User: The target is ubiquitin-like small modifier protein 1 from Candidatus Binatus sp.: MSIAMVFHLPSALRRFAGDNEVVEMGLALDVRMTISDAFVMLGGDYPAIRQRVLDDQNNIRRHVNVFVNGENVRFMQGGQTQVSNDSEVWIYPALSGG

The starting binder is a nanobody: QVQLQESGGGLVQAGGSLRVSCAASGRSLSDYAMAWFRQAPGKEREFLAAMFPLGSTNYGDSVRGRFTISRDYAKNSVDLQLDGLRPEDTAVYYCAAIDPRQGTPVGDGKIYWGQGTQVTVSS

Co-folded model of the target and the binder:
């Protein structure tokens, strides 16, 4: 059974996903990709979320924290961190005070 | 809509190589994930390889190390180099384009398929 990749959205991004707290992305493929690739693919239905997470060079923006399965990707391989259909992603954009 | 056409299939002896190619028309595929599958008679379609928009790749276990996916954005095409071919690689090889803009979870409605190209590997 394929399991969708789950993206948990902070309140500031939910308006771009129909006010949902969670969006899912599953391909008919049981594959791995980088977290940056995952946000590019997610941007097909949610372009504003992609734009708020990735800069013009497809790097994760400095003021956005992305956690994959409980670990901040900046302490892993950054945007090159591997994810799969069973990964759980949490997004925490900076709100104030940096 | 995107249309995909595979080519490059044929008959090859075991241990040989082929390059199958998938040309796209109608739309640029720069934002699409591109993939190759195959299907032998009486079997389900098998995942072989994918290349995601930023260039990362993934391979099915049966072909890892033998097949190589590559992409030519200027020609709007994706190729699969098939090395070390075995009789059990005999199948119709299909190209697929995965459209992220219609990417709800799991389902064939998000994948555009080509018509396939036959690869036959003789003993």
């Amino acid at each position: 059974m394929s399991i969708a990749m789950v993206f948990h959205l902070p309140s500031a991004l939910r308006r771009f996903a129909g006010d949902n707290e969670v969006v899912e992305m599953g391909l008919a493929l049981d594959v791995r990709m980088t977290i940056s690739d995952a946000f590019v693919m997610l941007g097909g239905d949610y372009p504003a979320i992609r734009q708020r997470v990735l800069d013009d060079q497809n790097n994760i923006r400095r003021h956005v924290n992305v956690f994959v399965n409980g670990e901040n990707v900046r302490f892993m391989q950054g945007g090159q961190t591997q994810v799969s259909n069973d990964s759980e992603v949490w997004i925490y954009p900076a709100l104030s005070g940096g | 809509q995107v249309q995909l056409q595979e080519s490059g299939g044929g008959l090859v002896q075991a241990g040989g190589s082929l390059r199958v190619s998938c040309a796209a028309s109608g739309r640029s595929l720069s934002d699409y994930a591109m993939a190759w599958f195959r299907q032998a008679p009486g079997k389900e379609r098998e995942f072989l390889a994918a290349m995601f928009p930023l260039g990362s790749t993934n391979y099915g276990d049966s072909v890892r190390g033998r097949f190589t996916i590559s992409r030519d954005y200027a020609k709007n095409s994706v190729d699969l180099q098939l090395d070390g071919l075995r009789p059990e690689d005999t199948a119709v090889y299909y190209c697929a384009a995965i459209d992220p803009r219609q990417g709800t979870p799991v389902g064939d409605g998000k994948i555009y398929w080509g018509q396939g190209t036959q690869v036959t590997v003789s003993s």

How does it sit on the target?

Reply: All structures and outcomes here are computed rather than measured, so real binding may differ. Numbering runs sequentially along each chain, not by an antibody scheme.

The binder's CDR2 loop meets a target helix and the loop before it. Its F52 lies against target V31, M33 and D37, and P53 against target V40 and M41, while S56 and the backbone of L54 hydrogen-bond to target D37. Framework residues F37 and F47 join I98 of CDR3 around target L29. Further along CDR3, P100 touches target M41 and G44, and V106 touches target G26.

User: Hypothetically, would P to D at position 53 make binding worse or better?

Reply: Worse, by the prediction. Proline rests on the nonpolar side chains of target V40 and M41, whereas the aspartate variant cannot be placed reliably. A charge probably suits that patch poorly. The starting design remains the baseline.

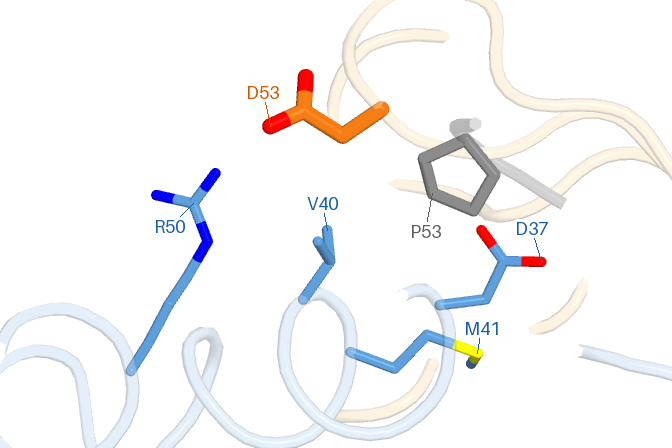
P to D at binder position 53, with the old side chain gray, the new one orange, and target D37, V40, M41 and R50 blue. Dashes in these pictures mark polar contacts in a single prediction; the text goes by what most predictions agree on, which may be fewer bonds.

User: What's F to R at position 52 likely to do to binding?

Reply: Likely diminish it greatly. No dependable binding arrangement emerges. A flexible, charged arginine presumably cannot replace the ring against target V31 and M33, even with the target's acidic D37 nearby.

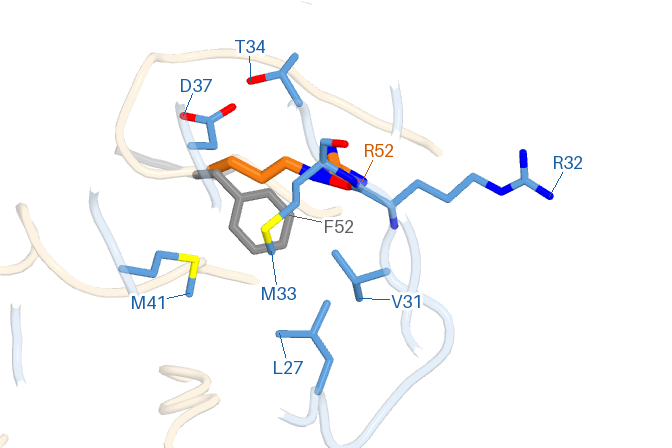
F to R at position 52, with target V31, M33 and D37.

User: Is the variant with P to L at position 53 an improvement over the baseline?

Reply: No, it's predicted to be on par. Leucine keeps the nonpolar contact with target V40 and M41, and its backbone hydrogen-bonds to target D37. The proline ring itself seems dispensable, but the baseline keeps it.

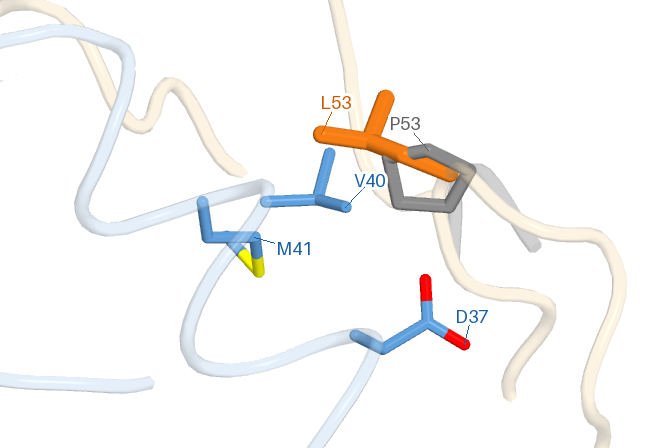
P to L at position 53, with target D37, V40 and M41.

User: Any binding penalty from V to P at position 106?

Reply: None; it's a predicted bonus, and this becomes the baseline. Valine touches target G26, while proline settles against target E24. Proline restricts the backbone, so it may hold CDR3 in a helpful shape.

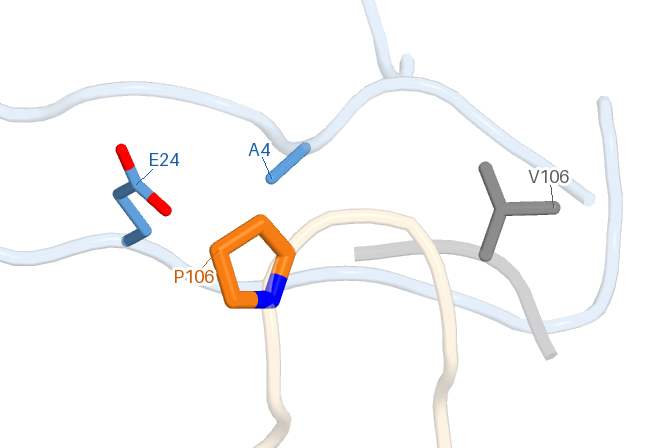
V to P at position 106, with target A4 and E24 and the old binder laid onto the new pose.

User: Evaluate the effect of F to Y at position 52 on affinity.

Reply: Predicted affinity decreases. In this baseline, phenylalanine contacts target V31, R32, M33 and D37. Tyrosine hydrogen-bonds to the backbone of R32 but loses V31, and the backbone of binder Q102 gains a bond to target D45. The added hydrogen bonds apparently do not repay the lost nonpolar fit.

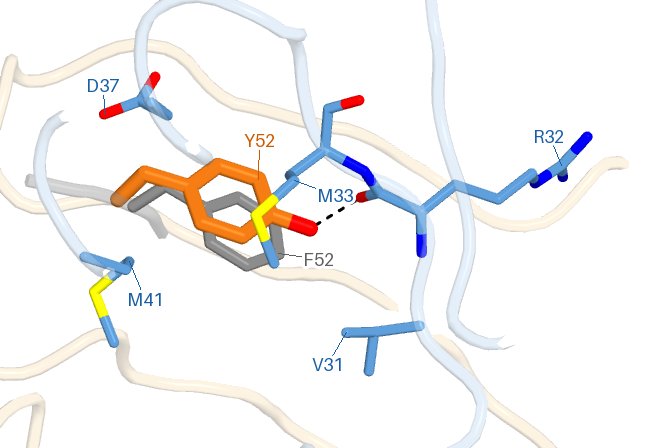
F to Y at position 52, with target V31, R32, M33 and D37.

User: Would G to R at position 103 make binding worse or better?

Reply: Neither, as modelled, so glycine stays. Its backbone hydrogen bond to target D45 gives way to arginine's contact and salt bridge with the same residue. Binder Q102 also bonds to D45, and binder P53 reaches target D37. Pairing charges means stripping water from them, which may cancel the benefit.

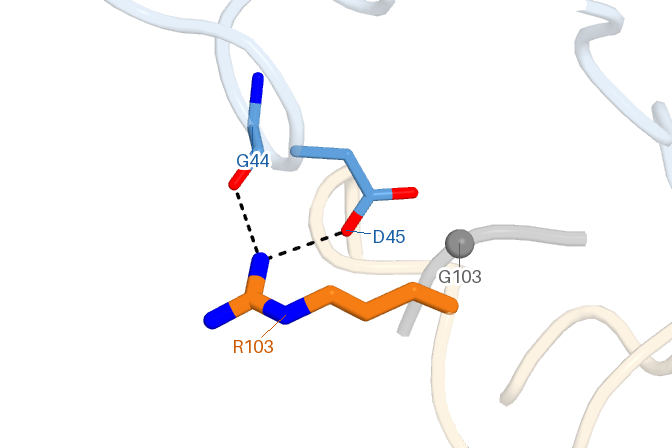
G to R at position 103, with target G44 and D45.

User: What's P to T at position 53 likely to do to binding?

Reply: Likely diminish it sharply. The variant has no trustworthy placement on the target. Since leucine is tolerated, losing proline is unlikely to be the whole cause; threonine's hydroxyl and branched shape may fit badly against target V40 and M41.

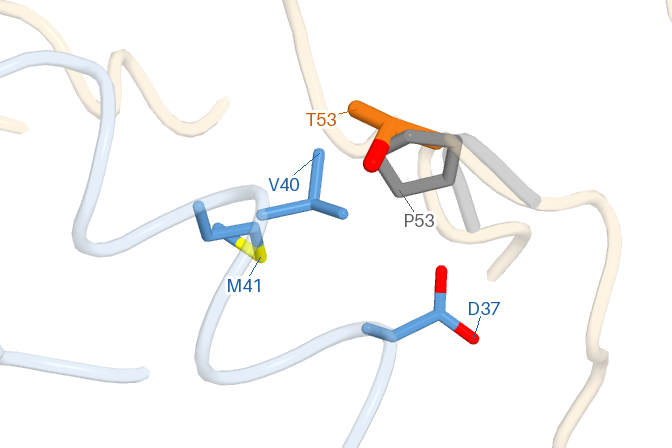
P to T at position 53, with target D37, V40 and M41.

User: Does F to H at position 52 improve on the baseline?

Reply: No, it's a large predicted step backward, and the binding arrangement becomes uncertain. Histidine is aromatic but smaller and more polar than phenylalanine, suggesting that the surface formed by target V31 and M33 needs more than just a flat ring.

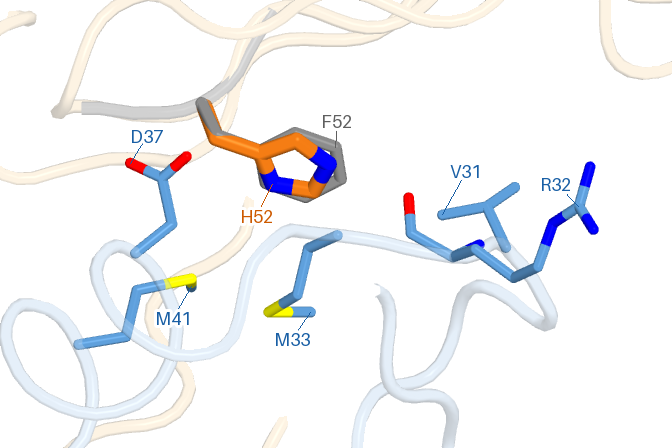
F to H at position 52, laid onto the earlier design's pose, with target V31, M33 and D37.

User: Any binding penalty from D to V at position 108?

Reply: Yes, a penalty is expected. Aspartate has no consistent target contact, and valine only grazes target G26. The binder shifts, and its Q102 backbone gains a hydrogen bond to target D45. Direct contacts don't explain the loss; aspartate may support the shape of CDR3.

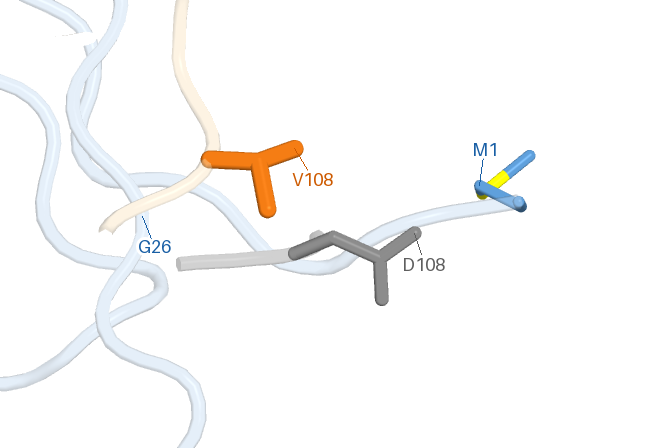
D to V at position 108, with target M1 and G26.

User: Evaluate the effect of A to L at position 35 on affinity.

Reply: There is no discernible effect on computed affinity, so alanine stays. Either side chain at this CDR1 position only brushes target L29. Binder F52 gains contact with target L27 while binder I98 loses target L29, possibly an even trade.

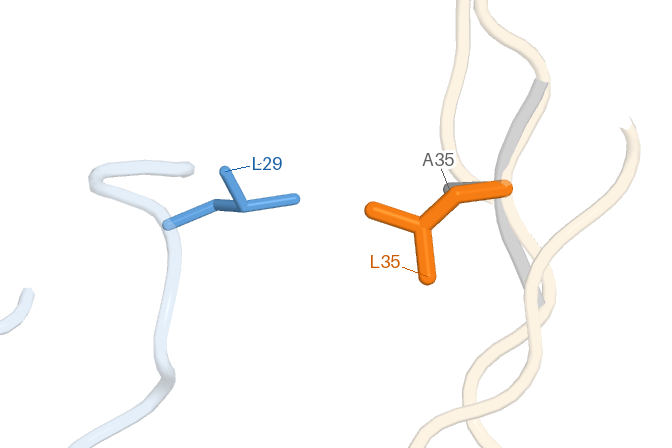
A to L at position 35, with target L29.

User: Hypothetically, would S to R at position 56 make binding worse or better?

Reply: Far worse, in the prediction. Serine hydrogen-bonds to target D37, while the arginine variant finds no convincing fit. Although its charge complements D37, arginine is probably too long for a spot that suits a small hydroxyl.

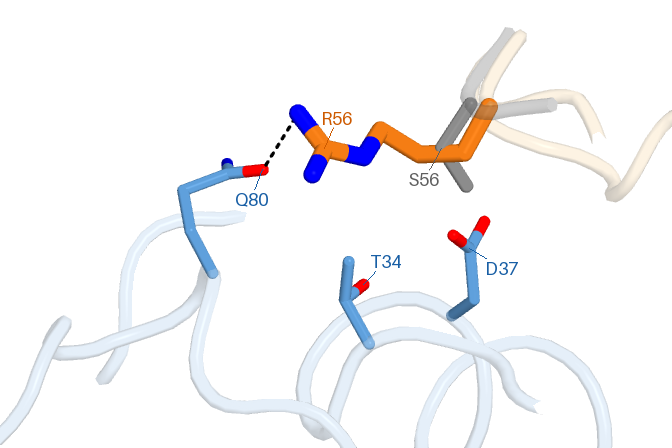
S to R at position 56, with target T34, D37 and Q80.

User: What's I to W at position 98 likely to do to binding?

Reply: Likely diminish it. Isoleucine sits against target L29, but tryptophan meets target M41 instead, and the binder shifts. Binder F52 gains target M41, and binder S56 gains contacts with target T34 and D37. However, binder A33 and I111 lose target M41 and A28, respectively. The bulky ring seems to push the interface out of alignment.

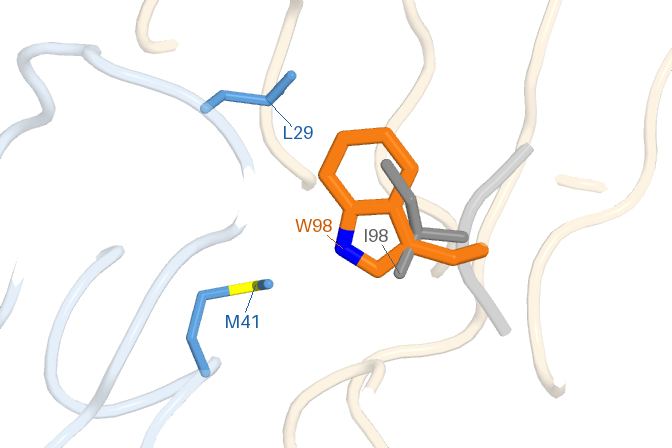
I to W at position 98, with target L29 and M41 and the old binder laid onto the new pose.

User: Is the variant with G to L at position 109 an improvement?

Reply: No, it's modelled as on par and isn't kept. Glycine skims target G26 and A28, whereas leucine lies against target M25 and L27 and forms a backbone-to-backbone hydrogen bond with G26. The contacts don't explain why this closer engagement brings no gain.

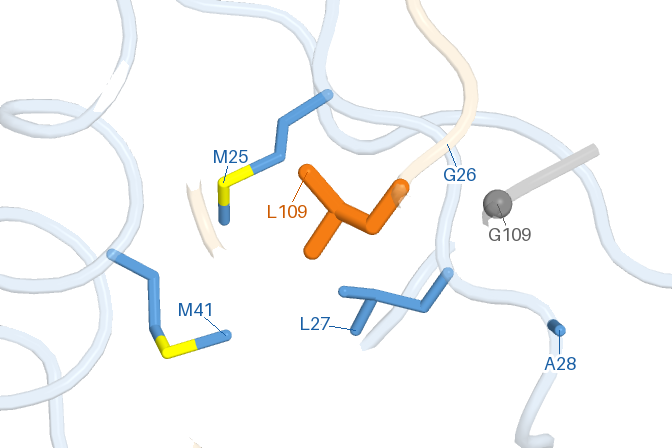
G to L at position 109, with target M25, G26, L27 and A28.

User: Any binding penalty from F to N at position 52?

Reply: Yes, a heavy predicted penalty, with no reliable bound arrangement. A small polar amide probably cannot cover target V31 and M33 as phenylalanine does. That fits the losses with arginine, tyrosine and histidine, all more polar than the original.

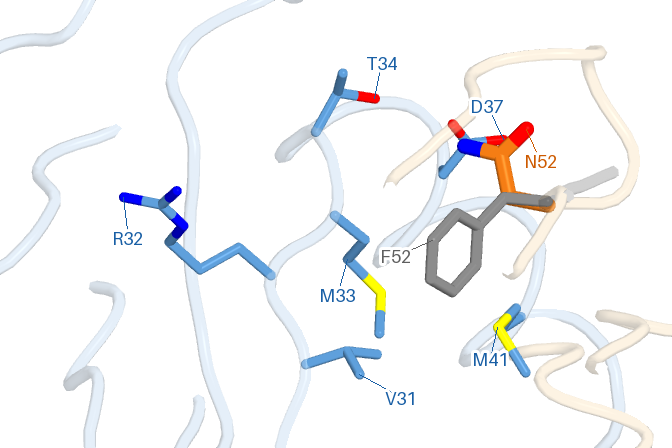
F to N at position 52, laid onto the earlier design's pose, with target V31, M33 and D37.

User: Evaluate the effect of P to N at position 53 on affinity.

Reply: Expected affinity decreases steeply, and the binder's placement is uncertain. Like aspartate and threonine, asparagine brings a polar group to where proline covers target V40 and M41. With leucine holding level, nonpolar character looks like the requirement.

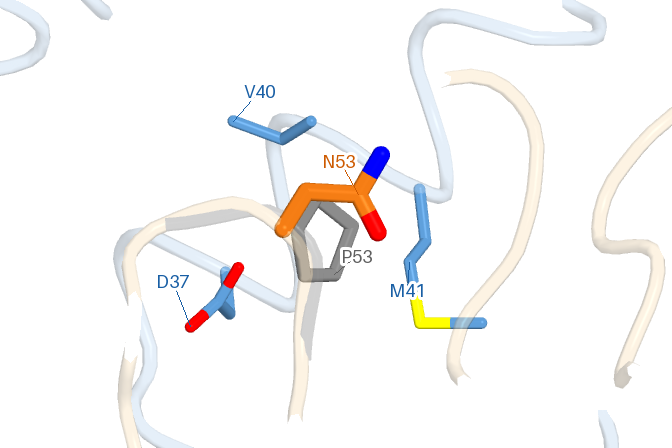
P to N at position 53, with target D37, V40 and M41.

User: Would N to D at position 58 of the binder make binding worse or better?

Reply: Far better, as predicted, and this becomes the baseline. Asparagine makes only glancing contact with target R32. Aspartate forms a salt bridge with it, hydrogen-bonds to its backbone, and nestles against both it and target V31. A negative charge of nearly unchanged shape plausibly draws this loop closer.

Elsewhere, binder S56 meets target T34, and the backbone of binder Q102 bonds to target D45. Binder R64 comes near the like-charged target R32, apparently without cancelling the gain.

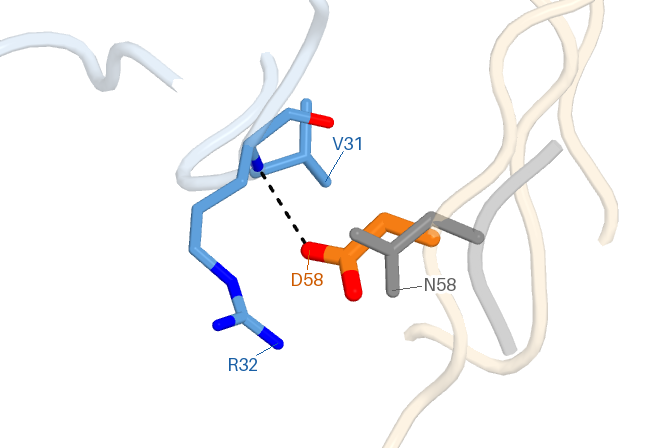
N to D at position 58, with target V31 and R32.

User: What's I to L at position 111 likely to do to binding?

Reply: Likely nothing. These similarly sized nonpolar side chains both rest against target A28. Binder D58 loses contact with target V31 at no evident cost, and the baseline keeps isoleucine.

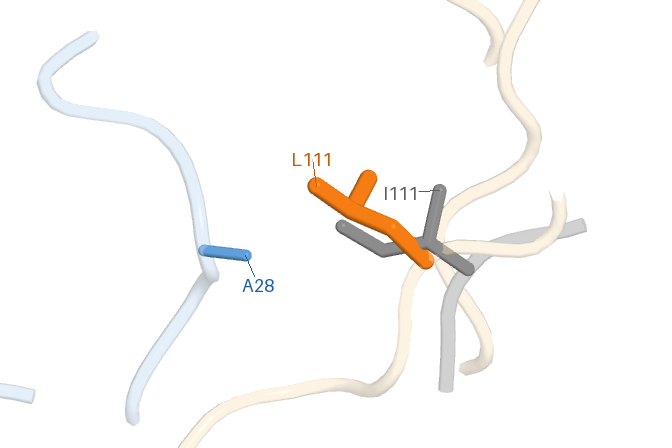
I to L at position 111, with target A28.

User: Does P to D at position 100 improve on the baseline?

Reply: No, it's predicted to be a large step backward. Proline sits against target M41, while aspartate only brushes target M25, L27, M41 and D45. Binder Q102 also loses its backbone bond to D45. A negative charge is probably unwelcome among nonpolar and acidic neighbours, and CDR3 may also miss proline's stiffness.

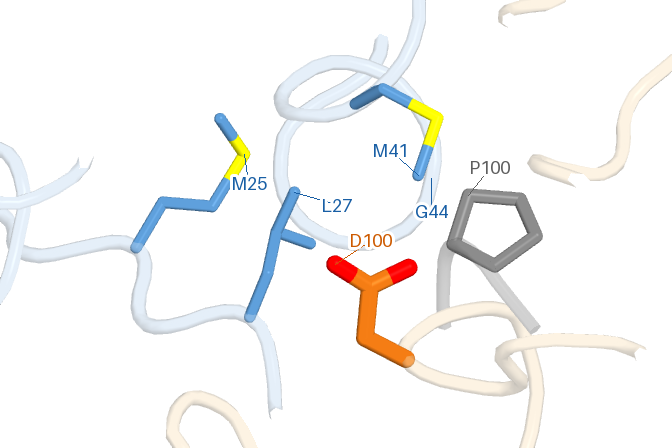
P to D at position 100, with target M25, L27, M41 and G44.

User: Any binding penalty from G to V at position 103?

Reply: None; it's a computed bonus, and the substitution is kept. Glycine's backbone bonds to target D45, whereas valine leans on target M25 and makes a backbone-to-backbone hydrogen bond with target G26. Binder T104 also meets M25 and hydrogen-bonds to D45, which binder Q102 releases, and binder I98 gains target L27. CDR3 seems to resettle, covering more nonpolar surface while still giving D45 a partner.

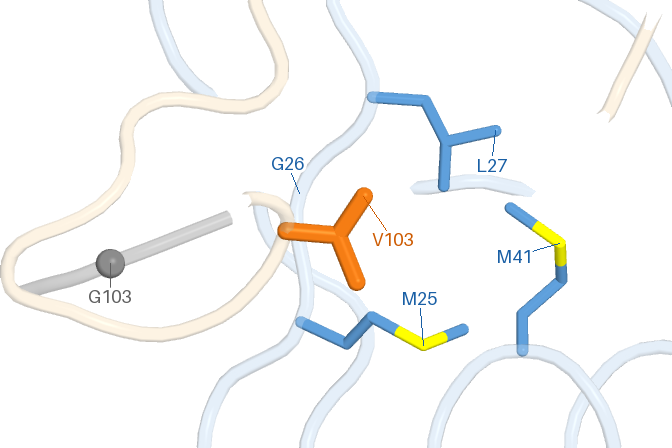
G to V at position 103, with target M25, G26, L27 and M41 and the old binder laid onto the new pose.

User: Which design ranks best overall?

Reply: The one combining V to P at position 106, N to D at position 58 and G to V at position 103. It is predicted to bind far better than the start, with a confidently modelled interface.

Its sequence is: QVQLQESGGGLVQAGGSLRVSCAASGRSLSDYAMAWFRQAPGKEREFLAAMFPLGSTDYGDSVRGRFTISRDYAKNSVDLQLDGLRPEDTAVYYCAAIDPRQVTPPGDGKIYWGQGTQVTVSS

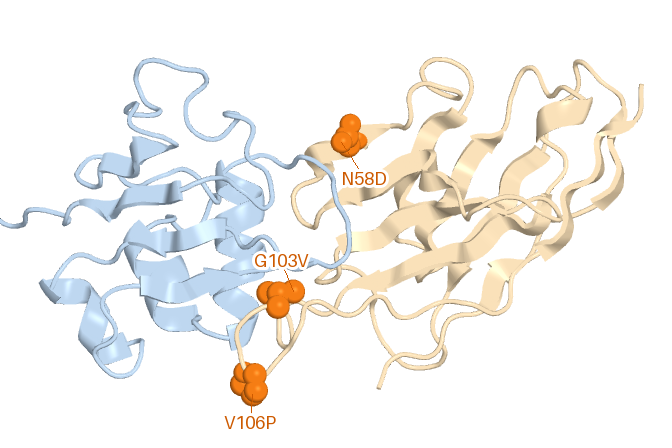
The whole final complex, with the target pale blue, the binder pale orange and the side chains that differ from the start as orange spheres.

User: What does this target want from a binder?

Reply: The predictions favor a close nonpolar fit edged by short polar side chains. In CDR2, that means phenylalanine at 52 against target V31 and M33, and proline or leucine at 53 against target V40 and M41. Beside them, binder S56 and the L54 backbone hydrogen-bond to target D37. Aspartate is favored at 58, next to target R32; in the final complex it retains the hydrogen bond to that residue's backbone, though the salt bridge is no longer seen.

In CDR3, they favor isoleucine at 98, joining framework F37 and F47 around target L29, and proline at 100 on target M41. Valine suits 103, against target M25, and either isoleucine or leucine suits 111, against target A28. Proline at 106 and aspartate at 108 are preferred over valine despite having no steady contact in the final complex, perhaps because they shape the loop.

The predictions argue against polar or charged replacements at 52 and 53, aspartate at 100, and bulky ones such as arginine at 56 or tryptophan at 98. Extra contacts alone, as with arginine at 103 or leucine at 109, need not improve predicted binding.